# Editing a minibinder against archaeal large ribosomal subunit protein uL24

Target sequence, uL24: MVSLKPSKQRRLLHTLPLHQRKKLLIAKVSDEIASQYGIKRIRVRKGDTVRVMRGSHNGKEGKVTEINTRTGRLAIEGITRKKADGTPVYLWIHASKVMITKLDLSDPRRREKLEKSKK

Starting binder sequence: SEIEEVENTYKEALEGVDDDLEFARERFEVFRNSYRYLYRALKSPSERRELLEMYRRLRRAYEEKIRELEARQ

Predicted structure:
């Protein structure tokens, strides 16, 4: 019998604690961000702008529209493929393949943490 | 399979460390911690054996990458 729900809810990766899964979302930051905040890497969030640094979409840049915390993958604006019927679906790209070029600072807790990282 | 999905996830995580030794070590720690959790979550001896075999393959890959990066310093 095939489940009608996405199989992700039955996947072994879903048994990991949230804090373990979130570590898969850590990505490198641009030199500008590194200089500004004194950091090398940060967990990617929806709304961040990222550039793909590896793979067939190398060099493409876009805003993160969705995040899969269980697999550490991102859906990025403008990076899709078409199914056989022409329906566009996001290509899910692992956070380790991208670099963050602009941070979304709408969350004040993130902003405060970044300000503490400054020297 | 579910174990193949786990293996692919952490193989991609290793590929993304590029030439950053500190990041490679961080990813290795995340991988090891995840393995410990998943091993305890599985109840089947055969699934546990498959997971252990996956762990041994990726541990070797992570250790090899880290040794390569250490040699460049």
């Amino acid at each position: 019998m095939v489940s009608l729900k996405p199989s992700k809810q039955r996947r072994l990766l879903h048994t990991l604690p949230l804090h373990q899964r979130k570590k898969l979302l850590i990505a490198k930051v641009s030199d500008e961000i590194a200089s500004q905040y004194g950091i090398k890497r940060i967990r990617v969030r929806k709304g961040d702008t990222v550039r793909v640094m590896r793979g067939s979409h190398n060099g493409k840049e876009g805003k993160v529209t969705e995040i899969n915390t269980r697999t550490g993958r991102l859906a990025i604006e403008g990076i899709t493929r078409k199914k056989a019927d022409g329906t566009p679906v996001y290509l899910w790209i692992h956070a380790s393949k991208v670099m963050i070029t602009k941070l979304d600072l709408s969350d004040p807790r993130r902003r405060e943490k970044l300000e503490k990282s400054k020297k | 399979s579910e174990i193949e999905e786990v293996e692919n996830t952490y193989k991609e995580a290793l590929e993304g460390v590029d030439d950053d030794l500190e990041f490679a070590r961080e990813r290795f720690e995340v991988f090891r911690n995840s393995y410990r959790y998943l091993y305890r979550a599985l109840k089947s001896p055969s699934e546990r054996r498959e997971l252990l075999e996956m762990y041994r393959r990726l541990r070797r890959a992570y250790e090899e990458k880290i040794r390569e990066l250490e040699a460049r310093q």

Every structure here is modeled, and every statement about binding is a prediction drawn from the modeled interface rather than a measurement.

## Design 1: Y10E and F23L

What happens when the starting binder, the first parent sequence, takes Y10E in helix 1 and F23L in helix 2?

Predicted affinity falls, and neither edit is kept. Binder Y10 rests against target L24, whereas E10 forms a salt bridge with target R21. Binder F23 lies against target K28 and R41, while the smaller L23 only grazes target I26 and R41. The new charge pair apparently cannot replace the aromatic packing, though either edit could be responsible.

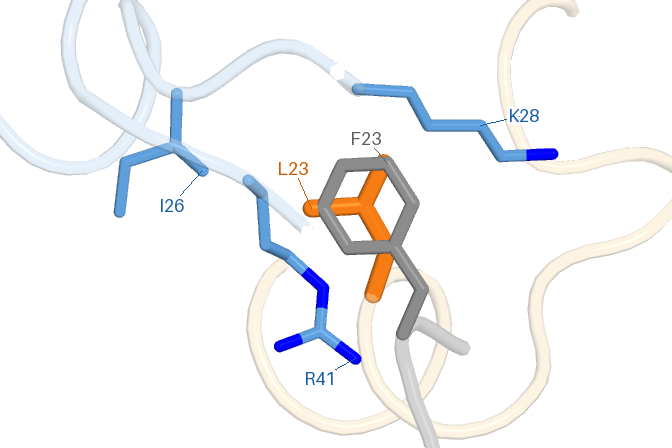
F23L beside target I26, K28 and R41, with the old side chain gray, the new one orange and target residues blue. Only one of the repeated predictions is pictured each time, with dashes for its possible hydrogen bonds; the text goes by what most predictions agree on, which may be fewer bonds.

## Design 2: G16Y and F23L

How does F23L fare alongside G16Y in helix 1?

This design scores far below the parent sequence and is dropped. It has no reliable modeled pose, so its contacts are unknown. Binder G16 sits close to target K28, R54 and S96, where a tyrosine ring may not fit, but F23L could also contribute.

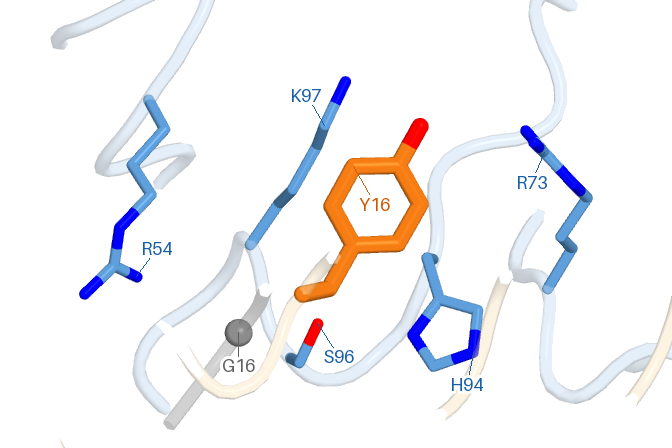
G16Y with target R54, H94, S96 and K97.

## Design 3: A13M

What follows from A13M in helix 1?

Computed binding goes up, and this design becomes the parent sequence. Binder A13 scarcely reaches target H94 and S96, but M13 settles against target L24 and H94. Methionine's long, flexible, nonpolar side chain probably fills space that alanine leaves empty. Binder A41 also gains contact with target T15.

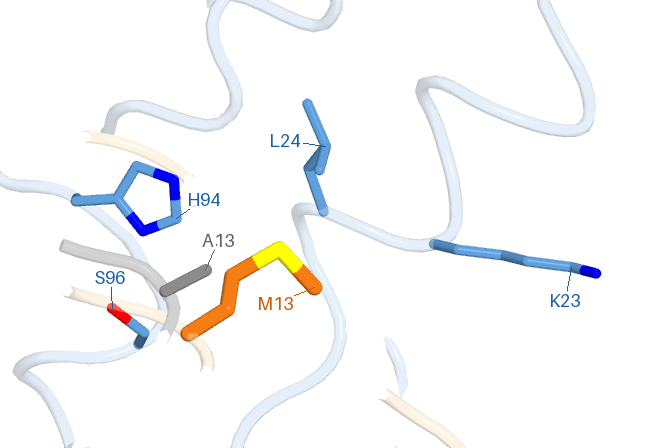
A13M among target K23, L24, H94 and S96.

## Design 4: M13Y and V30W

How do two aromatic edits, M13Y in helix 1 and V30W in helix 2, affect the prediction?

The design is inferior by the score, so M13 and V30 stay. Y13 hydrogen-bonds to the backbone of target L24 and trades contact with target H94 for S96. W30 keeps valine's partners, target Q20 and K23, and adds L24. Meanwhile, binder Y10 loses its contact with target L24, suggesting that the new rings crowd an occupied patch.

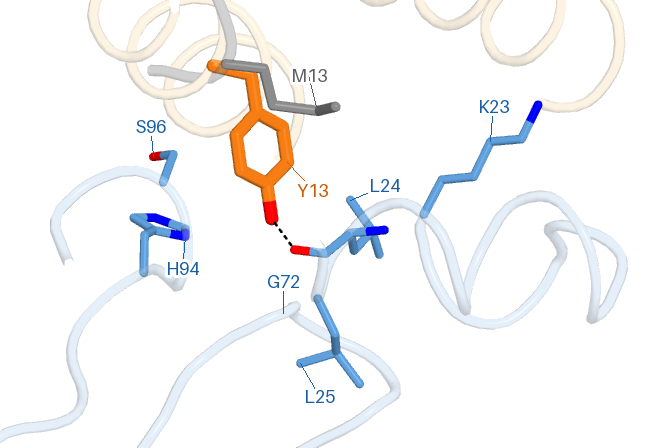
M13Y near target K23, L24, H94 and S96.

## Design 5: D18H and L38R

What comes of D18H, in the loop after helix 1, together with L38R in helix 2?

Predicted affinity falls sharply, and both edits are discarded. Binder D18 forms a salt bridge with target K28, while H18 finds no lasting partner. R38 retains leucine's contacts with target L12 and L16, adding L13 and a hydrogen bond to the L12 backbone. Removing an acid near a basic surface and placing a charge among leucines are both plausible costs.

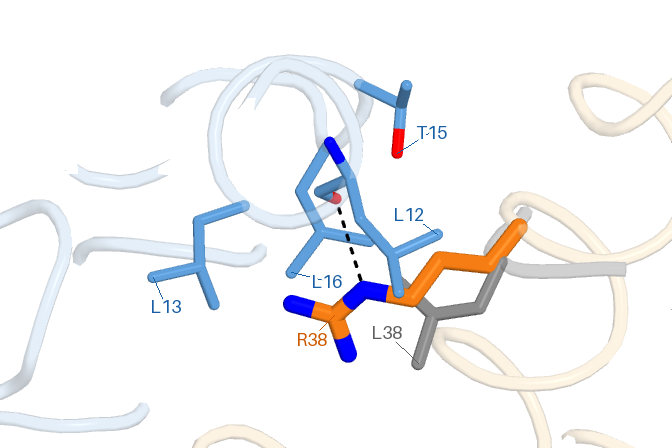
L38R with target L12, L13, T15 and L16.

## Design 6: V17S and R27N

Where do V17S, at the end of helix 1, and R27N, in helix 2, leave the binder?

It scores above the parent sequence, and both edits carry forward. V17 has no steady contact, and S17 only brushes target R54. N27 gives up arginine's hydrogen bond to the backbone of target I26 and just reaches target S96.

These contacts do not explain the gain, which may come from neighbors shifting. Binder E15 and D19 gain salt bridges with target K97 and K28, respectively, and binder G16 gains a backbone hydrogen bond to target R54, although binder D18 and D20 lose salt bridges.

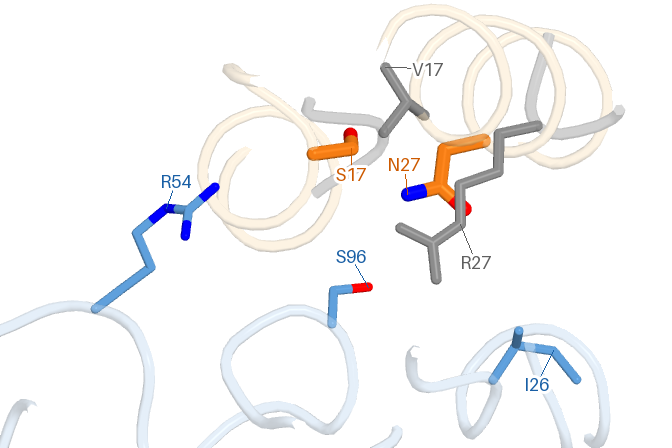
R27N and V17S with target I26, R54 and S96.

## Design 7: S17V and A61V

What if S17V restores valine while A61V alters helix 3?

Computed binding goes down steeply, and the parent sequence stands. V17 makes a backbone hydrogen bond to target K28, but binder D19 loses its salt bridges with target K28 and R54, and binder G16 loses its bond to R54. Position 61 has no lasting target contact with either residue. A disturbed loop is a plausible cause, though an effect of A61V on the fold cannot be excluded.

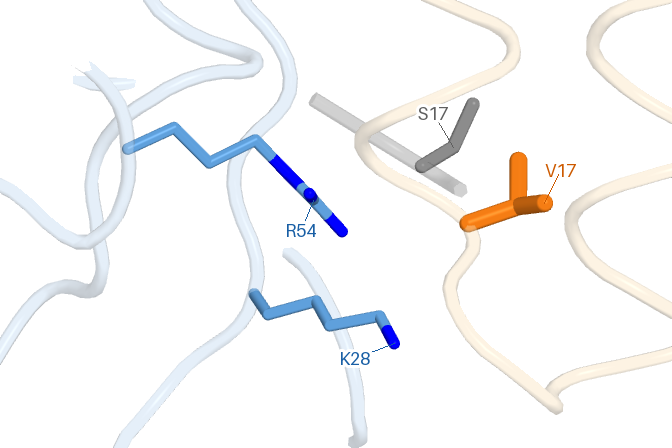
S17V beside target K28 and R54.

## Design 8: T9F and F23D

How does the binder respond to T9F in helix 1 with F23D in helix 2?

It is far inferior by the score, and neither edit survives. The complex cannot be modeled with confidence. In the parent sequence, T9 touches target L24 and T71, and F23 nestles among target I26, K28, R41 and S96. A ring may be too large at position 9, while aspartate would likely forfeit the broad packing at position 23.

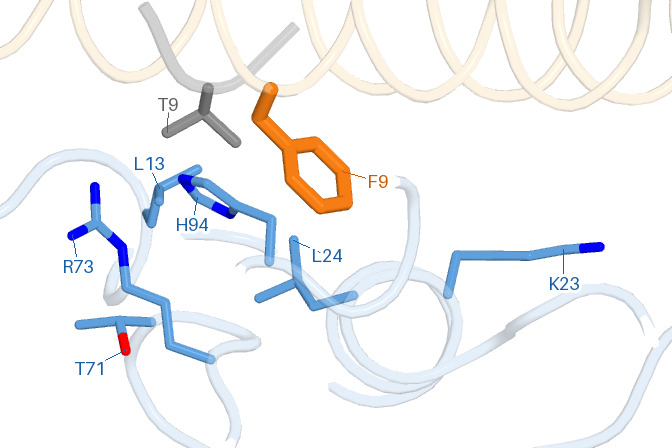
T9F with target L13, K23, L24, T71 and H94.

## Design 9: T9F and G16E

What results when T9F is paired with G16E?

Predicted affinity falls a long way, and the pair is rejected. No dependable pose emerges. Glutamate might seem suited to target R54, but binder G16 bonds to that residue through its backbone, an approach that any side chain could obstruct. The share due to T9F remains unknown.

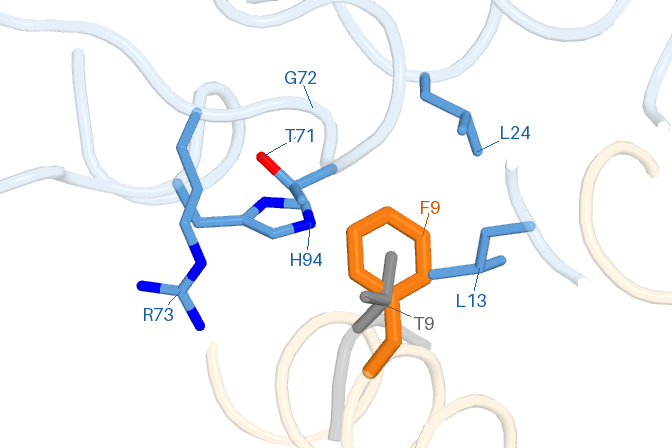
T9F near target L13, L24, T71, G72 and R73.

## Design 10: D19W

What does the loop edit D19W do on its own?

The design scores far below the parent sequence, so D19 remains. That aspartate forms salt bridges with target K28 and R54, whereas the tryptophan variant cannot be placed reliably. A bulky, neutral ring probably suits this positively charged site much less well than a small acid.

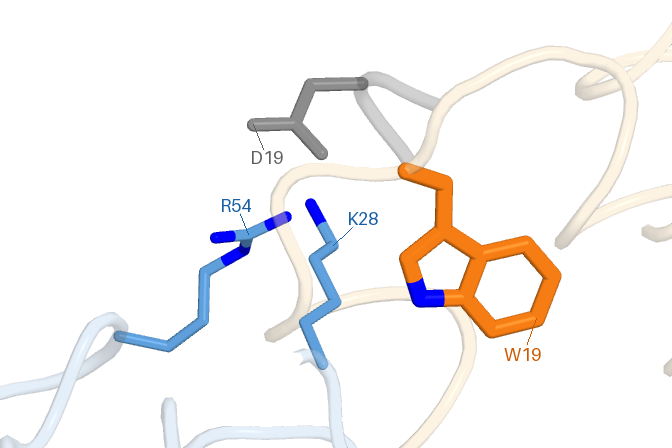
D19W laid onto the parent sequence's pose, with target K28 and R54.

## Design 11: E2D and Y10F

Do the conservative helix 1 edits E2D and Y10F change the prediction?

Predicted affinity rises, making this the new parent sequence. The partners stay the same: binder position 2 touches target L12, and position 10 touches target L24. Removing tyrosine's hydroxyl may suit the nonpolar surroundings, but the contacts alone do not account for the gain.

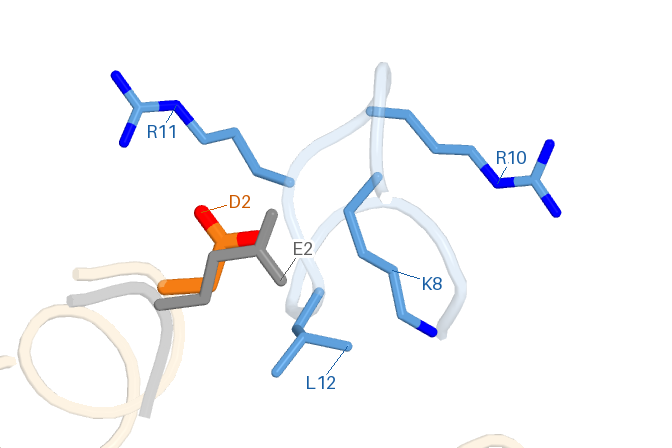
E2D beside target K8, R10, R11 and L12.

## Design 12: G16N

What is the effect of G16N, near the end of helix 1?

Computed binding goes down markedly, and glycine is retained. In place of glycine's backbone bond to target R54, N16 hydrogen-bonds to target R54 and S96 and presses against both and K97. Farther along the helix, however, binder E5 loses target R70 and T71, and binder E12 loses target H94. The added side chain may lever the helix out of position, outweighing its local gains.

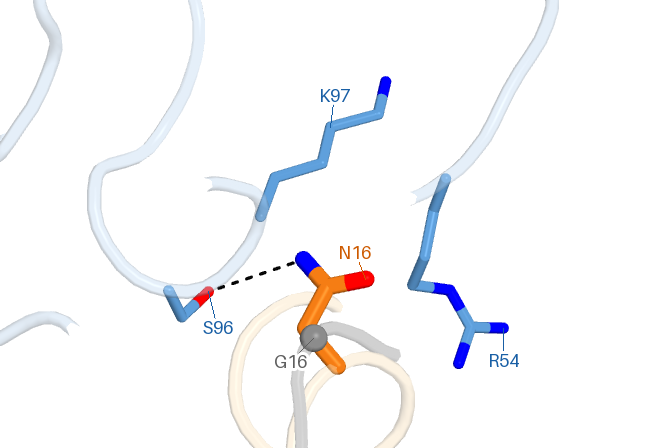
G16N with target R54, S96 and K97.

## Design 13: F10Y and M13G

How does helix 1 fare with F10Y and M13G?

The design is greatly inferior by the score and is set aside. Either ring at position 10 contacts target L24, but G13 loses methionine's packing against target L24 and H94, only skimming H94 and S96. Glycine probably leaves a gap and may loosen the helix, although the restored hydroxyl could add to the cost.

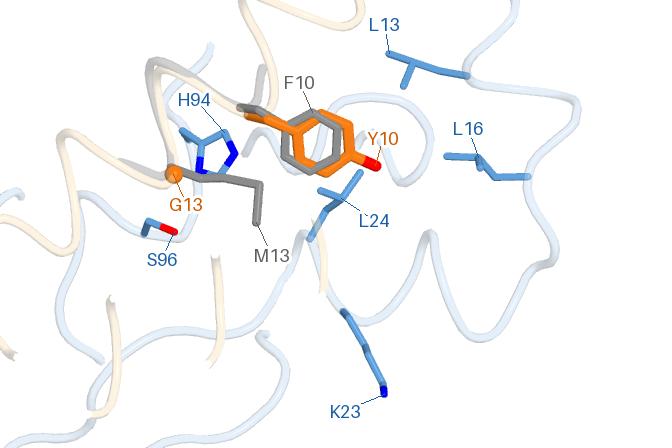
M13G and F10Y among target L13, L16, L24, H94 and S96.

## Design 14: V6L

What happens when V6L lengthens a nonpolar side chain in helix 1?

Predicted affinity falls, so valine stays. Binder V6 touches both target L12 and L13, while L6 reaches only L13. Neighboring binder E5 also loses target R70 and T71. Compact valine seems to fit this spot better than leucine.

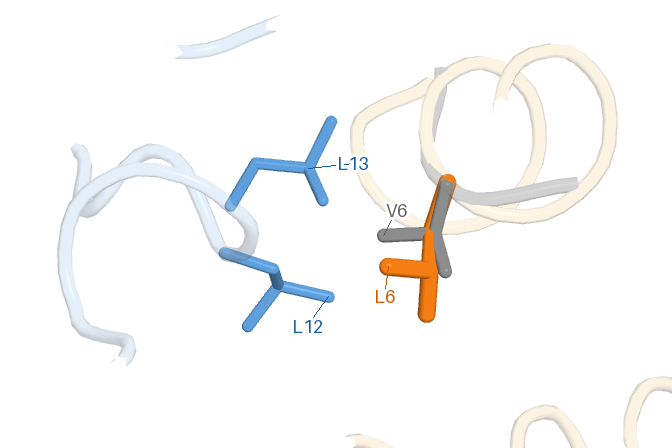
V6L beside target L12 and L13.

## Design 15: G16L

How does the nonpolar edit G16L compare with the parent sequence?

It scores far below it and is not adopted. The parent sequence has a backbone hydrogen bond from G16 to target R54, but the leucine variant has no trustworthy pose. Aromatic, acidic, polar and aliphatic replacements all accompany large predicted losses here, which points to a lack of room.

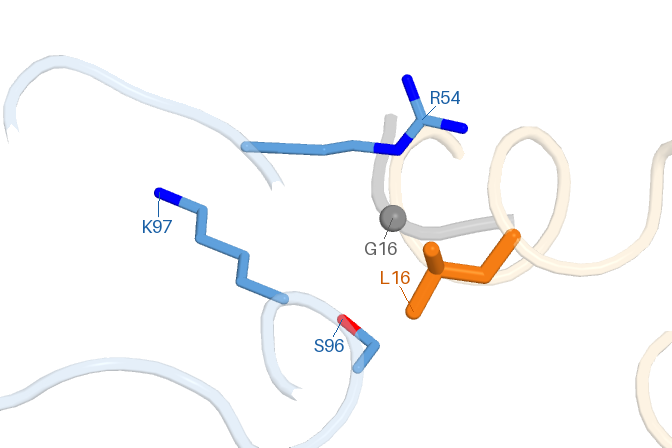
G16L with target R54, S96 and K97.

## Design 16: F10L and D18E

What do F10L in helix 1 and D18E in the loop do together?

Computed binding goes down, leaving the parent sequence in place. L10 no longer holds phenylalanine's contact with target L24. E18 still touches target R54 but lacks the salt bridge that D18 makes. Both edits preserve general chemical character, so shape and reach probably matter at one or both sites.

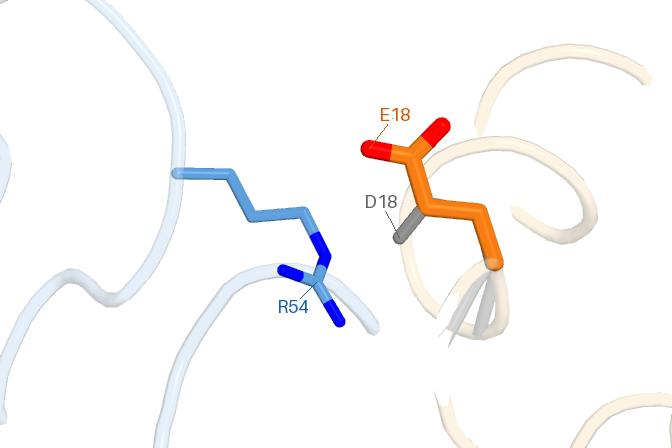
D18E beside target R54.

## Design 17: D2E

What changes when D2E restores glutamate at the start of helix 1?

Predicted affinity is essentially unchanged, and the parent sequence keeps D2. Either acid rests against target L12. Since this design differs from the parent sequence of design 11 only by Y10F, that edit is the likely source of the earlier gain.

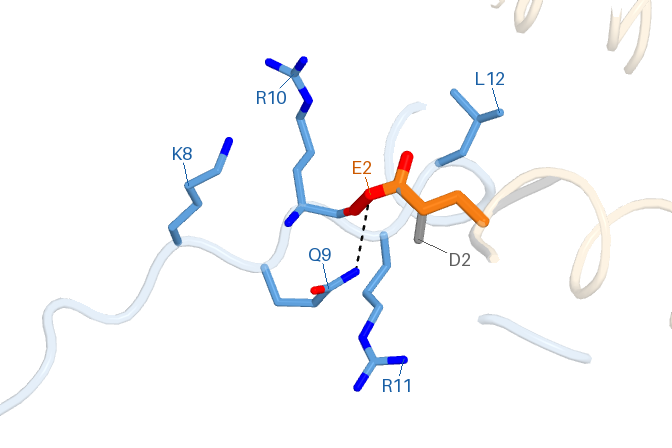
D2E with target K8, Q9, R10, R11 and L12.

## A13M, V17S, R27N, E2D and Y10F together

The best overall is design 11, which scores far above the starting binder and has a confidently predicted interface.

Final binder sequence: SDIEEVENTFKEMLEGSDDDLEFARENFEVFRNSYRYLYRALKSPSERRELLEMYRRLRRAYEEKIRELEARQ

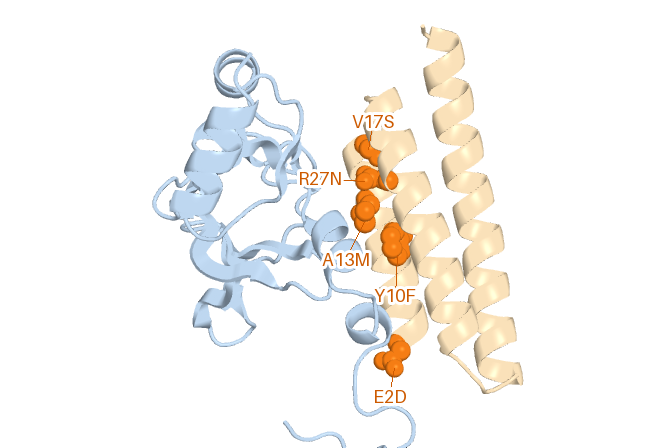
The whole final complex, with the target pale blue, the binder pale orange and side chains that differ from the start as orange spheres.

## What uL24 wants from a binder

The predictions favor closely fitted nonpolar side chains on helix 1: compact V6 against target L12 and L13, aromatic F10 against target L24, and flexible M13 against target L24 and H94. On helix 2, F23 covers target I26, K28, R41 and S96, and L38 meets target L12 and L16. Both appear worth keeping, although they are only tested in paired edits.

The target's basic residues are matched by acids in the model. Binder D19 pairs with target K28 and R54 and has the clearest support. Binder D18 also pairs with target R54, and binder E22 and E26 with target R41. Just before the loop, the predictions strongly favor glycine at position 16, and they favor S17 in combination with N27. Position 2 accepts either acid.

The predictions argue against adding a side chain at binder position 16, lengthening V6 or replacing D19 with a bulky neutral residue. Paired edits also caution against losing the rings at positions 10 and 23, shrinking M13, placing large rings at 9, 13 or 30, and putting a charge at 38. Extra local contacts are no guarantee of higher predicted affinity when they displace contacts elsewhere.